# Reading a nanobody interface through its mutants

The target is a reverse transcriptase zinc-binding domain-containing protein from Brassiceae, possibly just one domain of it.

Target sequence: MCVLCKGAAETRNHLFYECSFTGQIWEHLTKGILGNSYTNVWSEIVTLISKCSREKNSLFCIRYALQASIHTIWRERNKIRHGEKPLPLSKLKKLIDKGVRNKLSLMRSKGLKGRETILQFWFETRLQIAIERME

Starting nanobody (VHH): QVQLQESGGGLVQAGGSLRLSCAASRSLSNLLFMNWYRQPPGMQRELVATIFNEGGTYYADSVKGRFTISRDRARNTVYLQMNSLKPEDTGVYYCNAFEFDDEGFDLDVYWGQGTQVTVSS

The two are predicted to dock like this:
Amino acid sequence: MCVLCKGAAETRNHLFYECSFTGQIWEHLTKGILGNSYTNVWSEIVTLISKCSREKNSLFCIRYALQASIHTIWRERNKIRHGEKPLPLSKLKKLIDKGVRNKLSLMRSKGLKGRETILQFWFETRLQIAIERME
Amino acid sequence: QVQLQESGGGLVQAGGSLRLSCAASRSLSNLLFMNWYRQPPGMQRELVATIFNEGGTYYADSVKGRFTISRDRARNTVYLQMNSLKPEDTGVYYCNAFEFDDEGFDLDVYWGQGTQVTVSS
């Protein structure tokens, strides 16, 4: 039984990102960036981040959000399996978002060429998700 | 900057087993994950298995239960144990790795050259 969603077996493929719990994290992080191209199917996600056809800042945000969410999901799953109290979904979303914002702020402060608007891009894609949810 | 070298391919009869190895030329300190892909004759490359740096795995439905991906961190090597092989498993098998640079600002993707697996009926 998956310790995160508690509604399905934790198959090897479940956690990234077909699980209802982890899928909501992934959607939160990336739906505003990907729009109609959004996917929670792992093989499609790997293909997506492998190819360089997407705009540079968008691609980095997807790649880094993937790393941050994998780390956070795996760590939370292991904590729960070792008896720790589960964090709420909303808390995990906020923790990952803060980690992404901190990384993007660092990139901007380092003056990396072509990254001048990456933090603004991230905030704009958060707003798109919020607008869509008000429907 | 990182070389990946696959080995262990060959000719095997249906029902047999092979173990593929993918050796990296250095430790992958900032690894996100490593994959095995395969390219069947005349077809596009397809994802077979993933091993995450944190320890989780993913398998394509066509190989689930028959293939096992594993990692020896000390040897900088990822393995694919392939059991109950079928003619449909025939193809060139590629290893790849997704690794951020030390500052975490760019993601690099490294590919091996591939190893041939042929499963005769």
């Amino acid at each position: 039984m998956c310790v995160l969603c508690k509604g399905a077996a934790e198959t090897r493929n479940h956690l990234f990102y077909e699980c209802s719990f982890t899928g909501q994290i992934w959607e939160h992080l990336t739906k505003g960036i990907l729009g109609n191209s959004y996917t929670n199917v792992w093989s499609e996600i790997v293909t997506l981040i492998s190819k360089c056809s997407r705009e540079k800042n968008s691609l980095f945000c997807i790649r880094y959000a993937l790393q941050a969410s994998i780390h956070t999901i795996w760590r939370e799953r292991n904590k729960i399996r070792h008896g720790e109290k589960p964090l709420p979904l909303s808390k995990l979303k906020k923790l990952i978002d803060k980690g992404v914002r901190n990384k993007l702020s660092l990139m901007r402060s380092k003056g990396l060429k072509g990254r001048e608007t990456i933090l603004q891009f991230w905030f704009e894609t958060r707003l798109q998700i919020a607008i869509e949810r008000m429907e | 900057q990182v070389q990946l070298q696959e080995s262990g391919g060959g000719l095997v009869q249906a029902g047999g087993s092979l173990r593929l190895s993918c050796a990296a030329s250095r430790s992958l300190s900032n690894l996100l994950f490593m994959n095995w892909y395969r390219q069947p004759p005349g077809m596009q490359r397809e994802l077979v298995a993933t091993i995450f740096n944190e320890g989780g795995t993913y398998y394509a439905d066509s190989v689930k239960g028959r293939f096992t991906i594993s990692r020896d961190r000390a040897r900088n090597t990822v393995y694919l144990q392939m059991n109950s092989l079928k003619p449909e498993d025939t193809g060139v098998y590629y290893c790849n790795a997704f690794e951020f640079d030390d500052e975490g600002f760019d993601l690099d993707v490294y590919w091996g050259q591939g190893t041939q697996v042929t499963v005769s009926s």

Residues are numbered sequentially along each chain, without an antibody numbering scheme. Every structure and outcome here is computed; nothing is measured in the lab.

The starting design lies against a largely helical surface. Its CDR1 residue F33 and CDR3 residue F98 share a greasy patch around the target's V46 and I49. CDR2 covers the target's W42 and reaches W74 and the loop bearing R12 and N13. The rest of CDR3 runs from the target's R63 and Q67 out to K103 and R115. Each mutant is made from the template, meaning the best design so far, and compared with it.

## 1. F105P

In CDR3, F105 rests against the target's K103, L106, M107, K110 and L112. Our model suggests that F105P hinders recognition of the target.

Proline only grazes the target's F60 and R115, and the backbone hydrogen bond to target K103 passes from binder E103 and G104 to D102. Proline's constrained backbone probably reshapes the loop. The template stays.

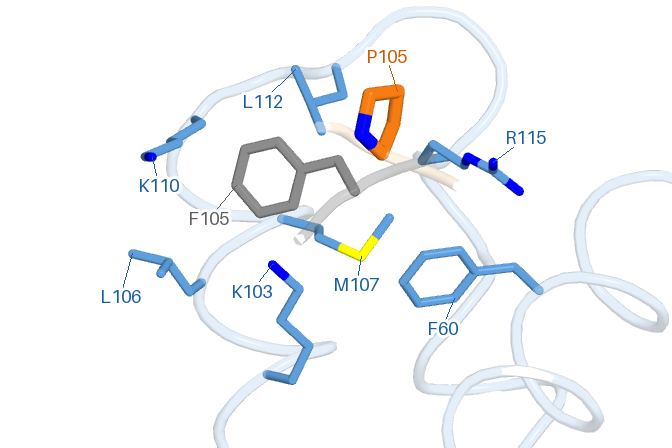
F105P beside target K103, M107, L112 and R115, with the old side chain gray, the new one orange and target residues blue. The close-ups each come from a single predicted structure, whose polar contacts are dashed; the text follows the consensus of the predictions, so the two can differ.

## 2. F98T

F98, in CDR3, covers the target's V46, I49 and S50. The F98T variant probably binds the target far worse.

No reliable binding arrangement emerges, so there are no new contacts to inspect. A small, polar threonine presumably cannot cover the patch as the ring does. We keep phenylalanine.

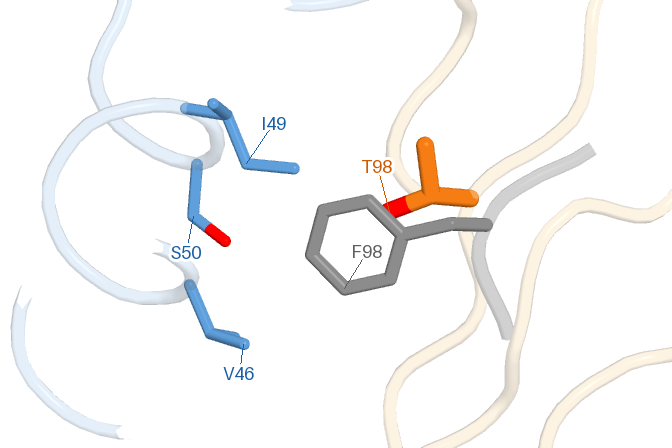
F98T with target V46, I49 and S50.

## 3. F105I and L107F

Both substitutions fall in CDR3, where F105 spans the target's K103 to L112 stretch and L107 leans on the target's R63. For the binder carrying F105I and L107F, the predicted association is favored over the template's.

I105 retains only target L112, F107 stays on R63, and binder F100 now reaches target F60. The salt bridge from binder D106 to target R115 disappears. These contacts do not clearly explain the gain, and neither substitution can be credited alone. This mutant becomes the template.

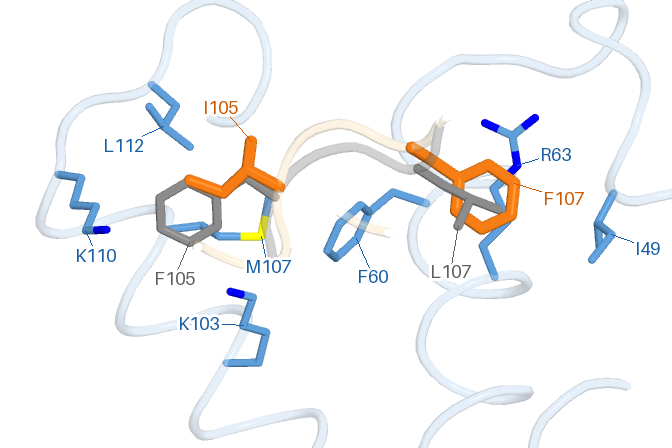
F105I and L107F among target F60, R63, K103 and L112.

## 4. F100N

The CDR3 ring of F100 sits among the target's F60, R63, Y64 and Q67. Due to F100N, the modelled interaction is severely undermined.

Asparagine hydrogen-bonds to target Q67 but gives up the other partners. The whole binder shifts, loosening contacts in CDR1 and CDR2 too. A polar bond seems a poor exchange for broad aromatic packing, and F100 remains.

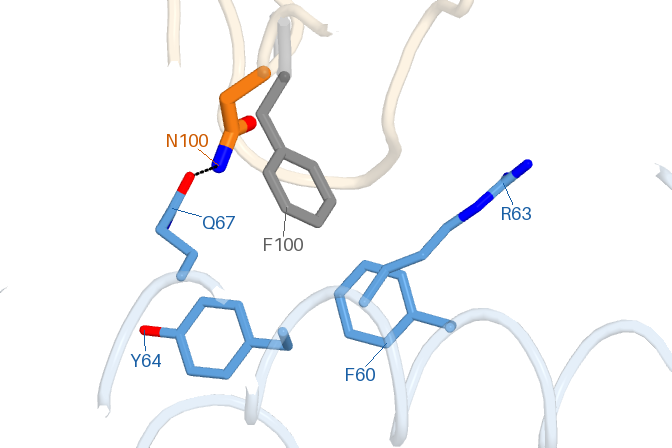
F100N with target F60, R63, Y64 and Q67.

## 5. G55F

G55, in CDR2, makes only glancing contact with the target's W74. With G55F, predicted binding goes down sharply.

The new ring does settle against W74, and the salt bridge from binder D106 to target R115 returns. However, binder E54 loses its backbone hydrogen bond to W74, and binder F33 leaves target V46 and I49. Adding a side chain here may lever the binder off its existing contacts. The template is unchanged.

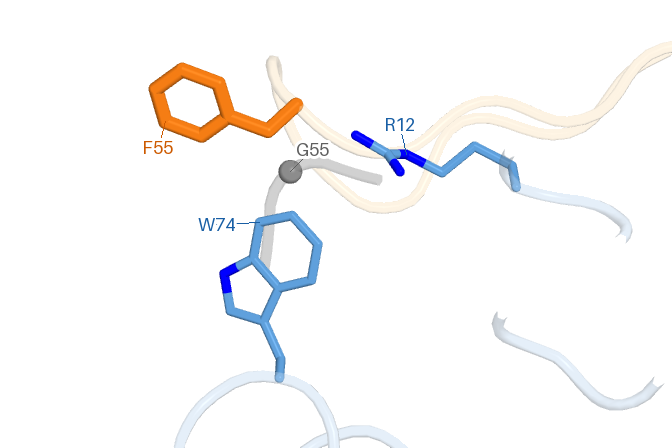
G55F near target R12 and W74.

## 6. G56R and I105N

G56 in CDR2 just brushes the target's W74, while I105 in CDR3 touches the target's L112. Carrying G56R and I105N, the binder is predicted to form a much weaker interaction than the template does.

R56 forms a salt bridge with target E10 and lies against W74, but comes near the likewise positive R77. N105 keeps L112 and adds a backbone hydrogen bond to target R115. Meanwhile, binder E54 loses its bond to W74, and binder F33 and F98 lose some hydrophobic packing. Repulsion or displacement could be responsible, though the substitutions cannot be separated. Neither is kept.

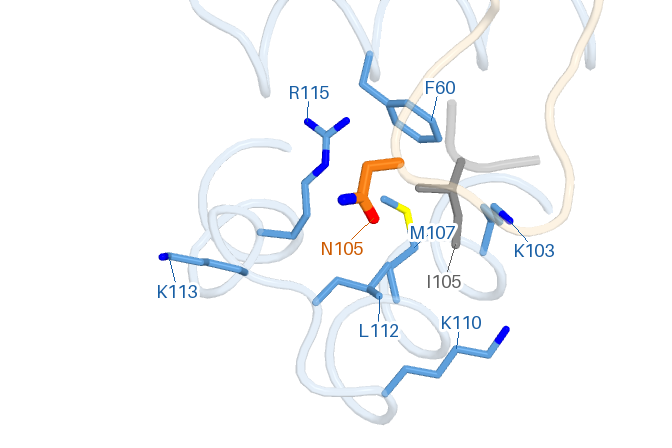
I105N with target K103, L112, K113 and R115.

## 7. E54D and F107L

E54 in CDR2 contacts the target's H71 and W74, with a backbone hydrogen bond to the latter. F107 in CDR3 rests on the target's R63. Our model suggests that E54D with F107L greatly hinders recognition.

The complex cannot be placed with confidence. Aspartate brings its charge closer to the backbone, and leucine, the starting residue, offers less flat surface than phenylalanine. Either might matter, and both are dropped.

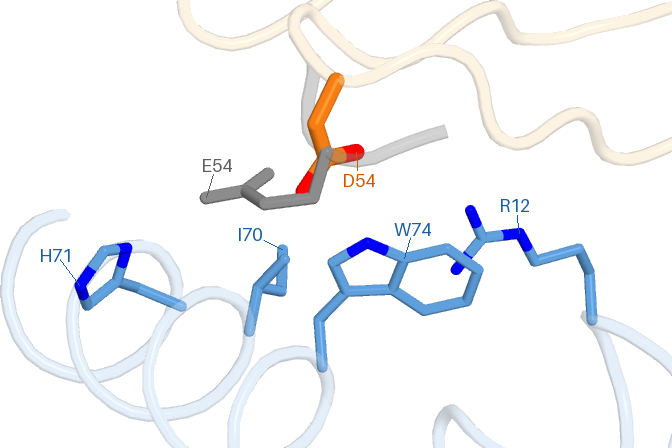
E54D with target I70, H71 and W74.

## 8. E54P

This mutant changes only E54, the CDR2 residue lying against the target's H71 and W74. The E54P variant probably binds the target better.

Proline preserves those contacts, including the backbone hydrogen bond to W74, and adds target I70. Its nonpolar ring plausibly suits this surface better than a carboxylate, and may also steady the turn. P54 joins I105 and F107 in the new template.

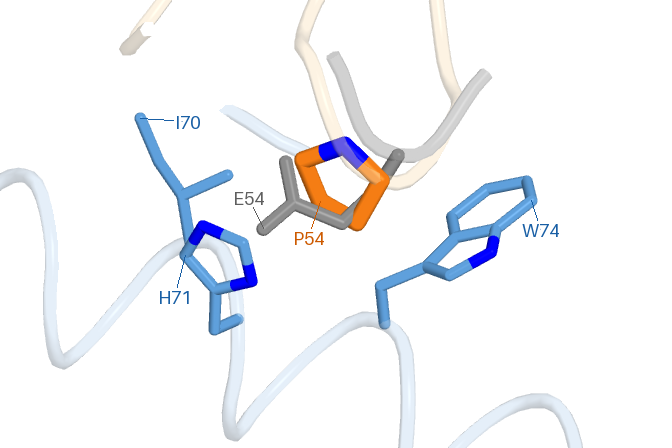
E54P against target I70, H71 and W74.

## 9. N35Y and F100N

N35, at the end of CDR1, sits at the fringe of the target's W42 and V46. F100 in CDR3 occupies the site lined by the target's F60, R63, Y64 and Q67. For the binder carrying N35Y and F100N, association is computed to be strongly disfavored relative to the template.

The prediction yields no trustworthy complex. F100N was already damaging alone, so we learn little about tyrosine at 35. The template stands.

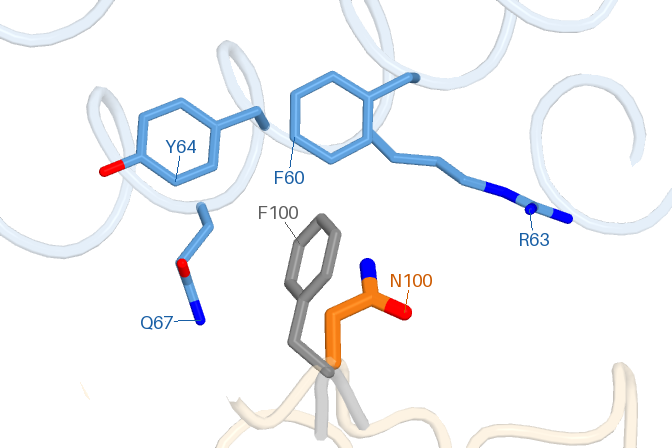
F100N, with the variant laid onto the earlier design's pose, beside target F60, R63, Y64 and Q67.

## 10. T50I

T50 in CDR2 both touches and hydrogen-bonds to the target's W42. Due to T50I, the predicted interaction is badly undermined.

No dependable pose is found. Isoleucine shares threonine's branched shape but is larger and lacks the hydroxyl, so a lost hydrogen bond, crowding or both are likely causes. Threonine stays.

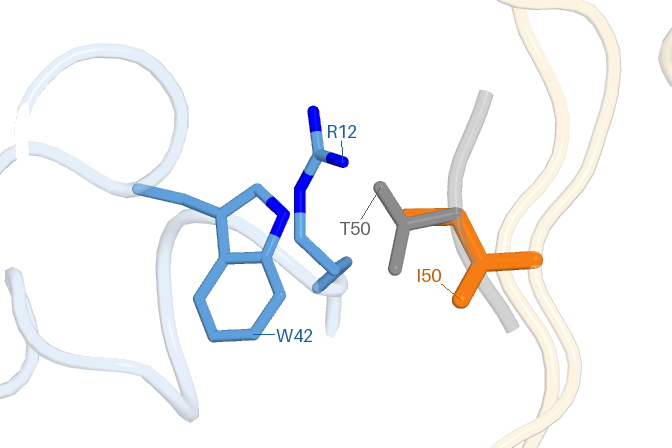
T50I near target R12 and W42.

## 11. G55N and F98S

G55 in CDR2 skims the target's F16 and W74, and F98 in CDR3 covers the target's V46, I49 and S50. With G55N and F98S, expected binding falls steeply.

N55 meets W74, but neighboring P54 loses target I70 and its backbone bond to W74. S98 scarcely reaches S50. Both changes echo earlier single mutants, the first crowding the turn and the second uncovering the greasy patch, so both may contribute. Neither goes forward.

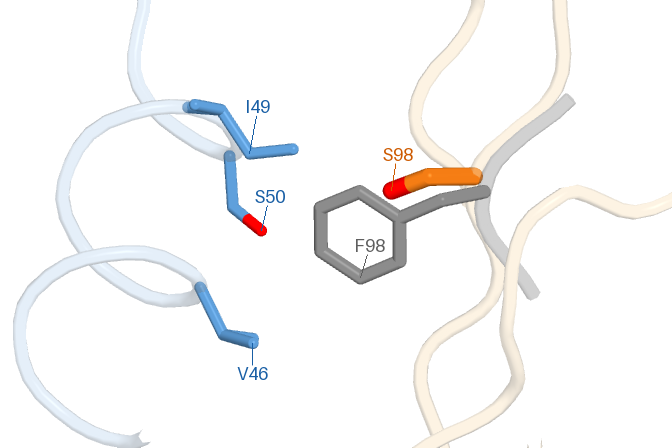
F98S with target V46, I49 and S50.

## 12. F33P

F33 in CDR1 bridges the target's W42, V46 and I49. Carrying F33P, the binder forms a modelled interaction far weaker than the template's.

Proline holds on to W42 alone, and binder P54 slips off target H71. Proline probably lacks the reach to cover this patch and may also distort the backbone. F33 is retained.

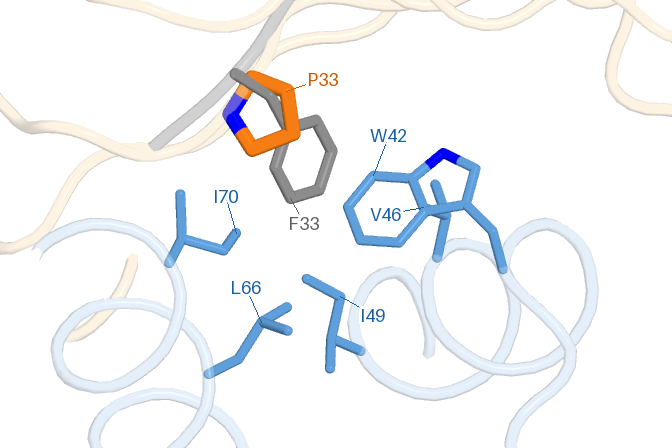
F33P among target W42, V46, I49, L66 and I70.

## 13. Y59R

Y59 in CDR2 lies along the target's R12 and makes a backbone hydrogen bond to the target's N13. Our model suggests that Y59R leaves recognition about the same.

Arginine keeps both contacts despite placing like charge near R12, although binder framework residue F67 loses its backbone bond to R12. The tolerance may arise because a backbone bond needs no particular side chain. With no gain, the template keeps tyrosine.

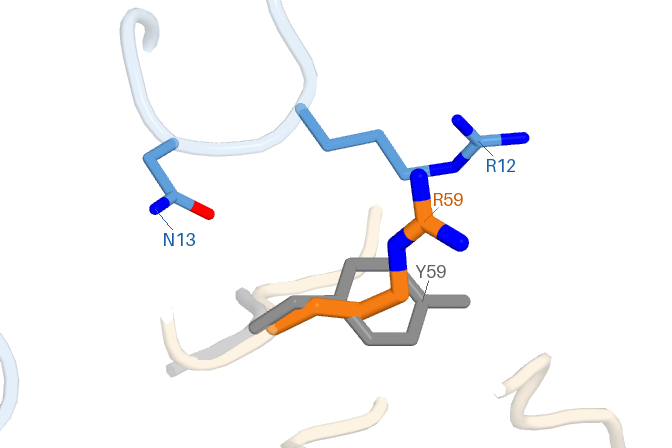
Y59R beside target R12 and N13.

## 14. F52W and G55M

Within CDR2, F52 nestles among the target's F16, W42 and I70, while G55 lightly meets the target's F16 and W74. The variant with F52W and G55M probably binds far worse.

Its placement is too uncertain to read contacts from. Both substitutions add bulk to the same region, which suggests crowding, but tryptophan is not tested alone. We keep the template.

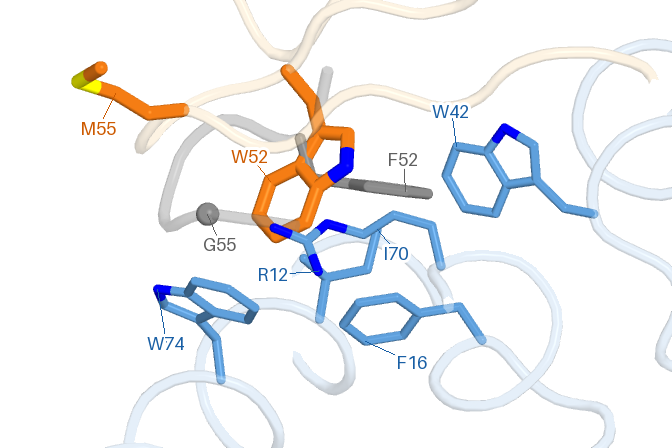
F52W and G55M with target F16, W42, I70 and W74.

## 15. Y58D and F100W

Y58 in CDR2 contacts the target's N13 and W42, and F100 in CDR3 contacts the target's F60, R63, Y64 and Q67. For the binder carrying Y58D and F100W, predicted association is disfavored relative to the template.

Both new residues keep the old partners, and W100 adds a hydrogen bond to Q67, so the contacts do not explain the decline. A charge beside target W42 or a bulkier ring at 100 might be costly. Neither is adopted.

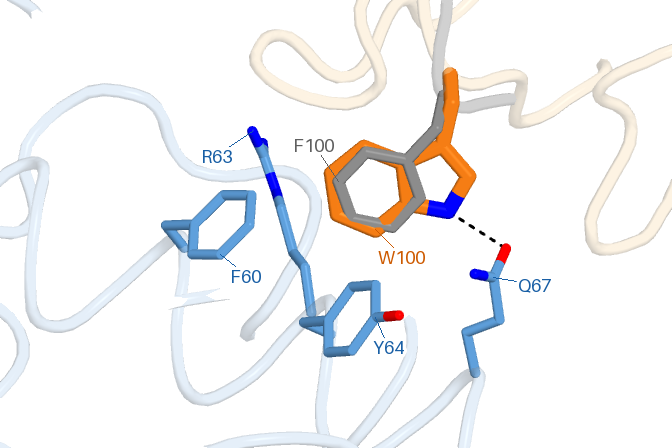
F100W with target F60, R63, Y64 and Q67.

## What this target wants

The best design carries E54P, F105I and L107F. It has a confidently modelled interface and is predicted to bind far better than the starting nanobody.

Final sequence: QVQLQESGGGLVQAGGSLRLSCAASRSLSNLLFMNWYRQPPGMQRELVATIFNPGGTYYADSVKGRFTISRDRARNTVYLQMNSLKPEDTGVYYCNAFEFDDEGIDFDVYWGQGTQVTVSS

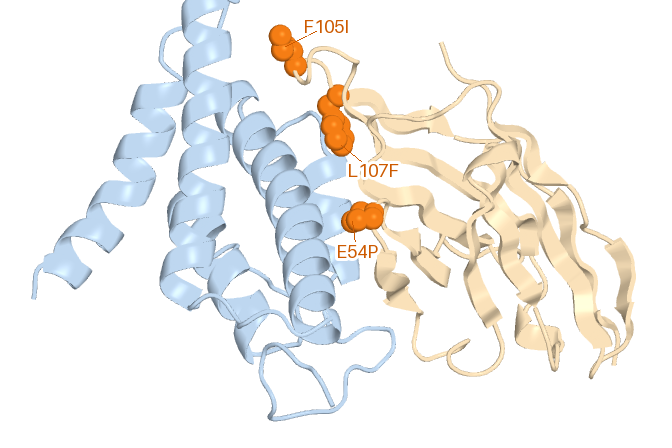
The whole final complex, with the target pale blue, the binder pale orange and side chains that differ from the start as orange spheres.

The predictions favor an aromatic core: binder F33 and F98 over the target's V46 and I49, and F100 in the site between the target's F60 and Q67. In CDR2, they favor a small hydrogen-bonding threonine at 50 beside target W42, proline at 54 against target I70, H71 and W74, and glycine at 55. Binder F52, G56 and Y58 are sensible to retain, though each is changed only alongside another residue.

In CDR3, I105 on target L112 and F107 on target R63 are favored as a pair. Position 59 tolerates either tyrosine or arginine.

The predictions argue against small polar residues at 98 and 100, proline at 33 or 105, and extra bulk at 50 or 55. A new hydrogen bond or salt bridge does not appear to compensate for disturbing the hydrophobic packing already in place.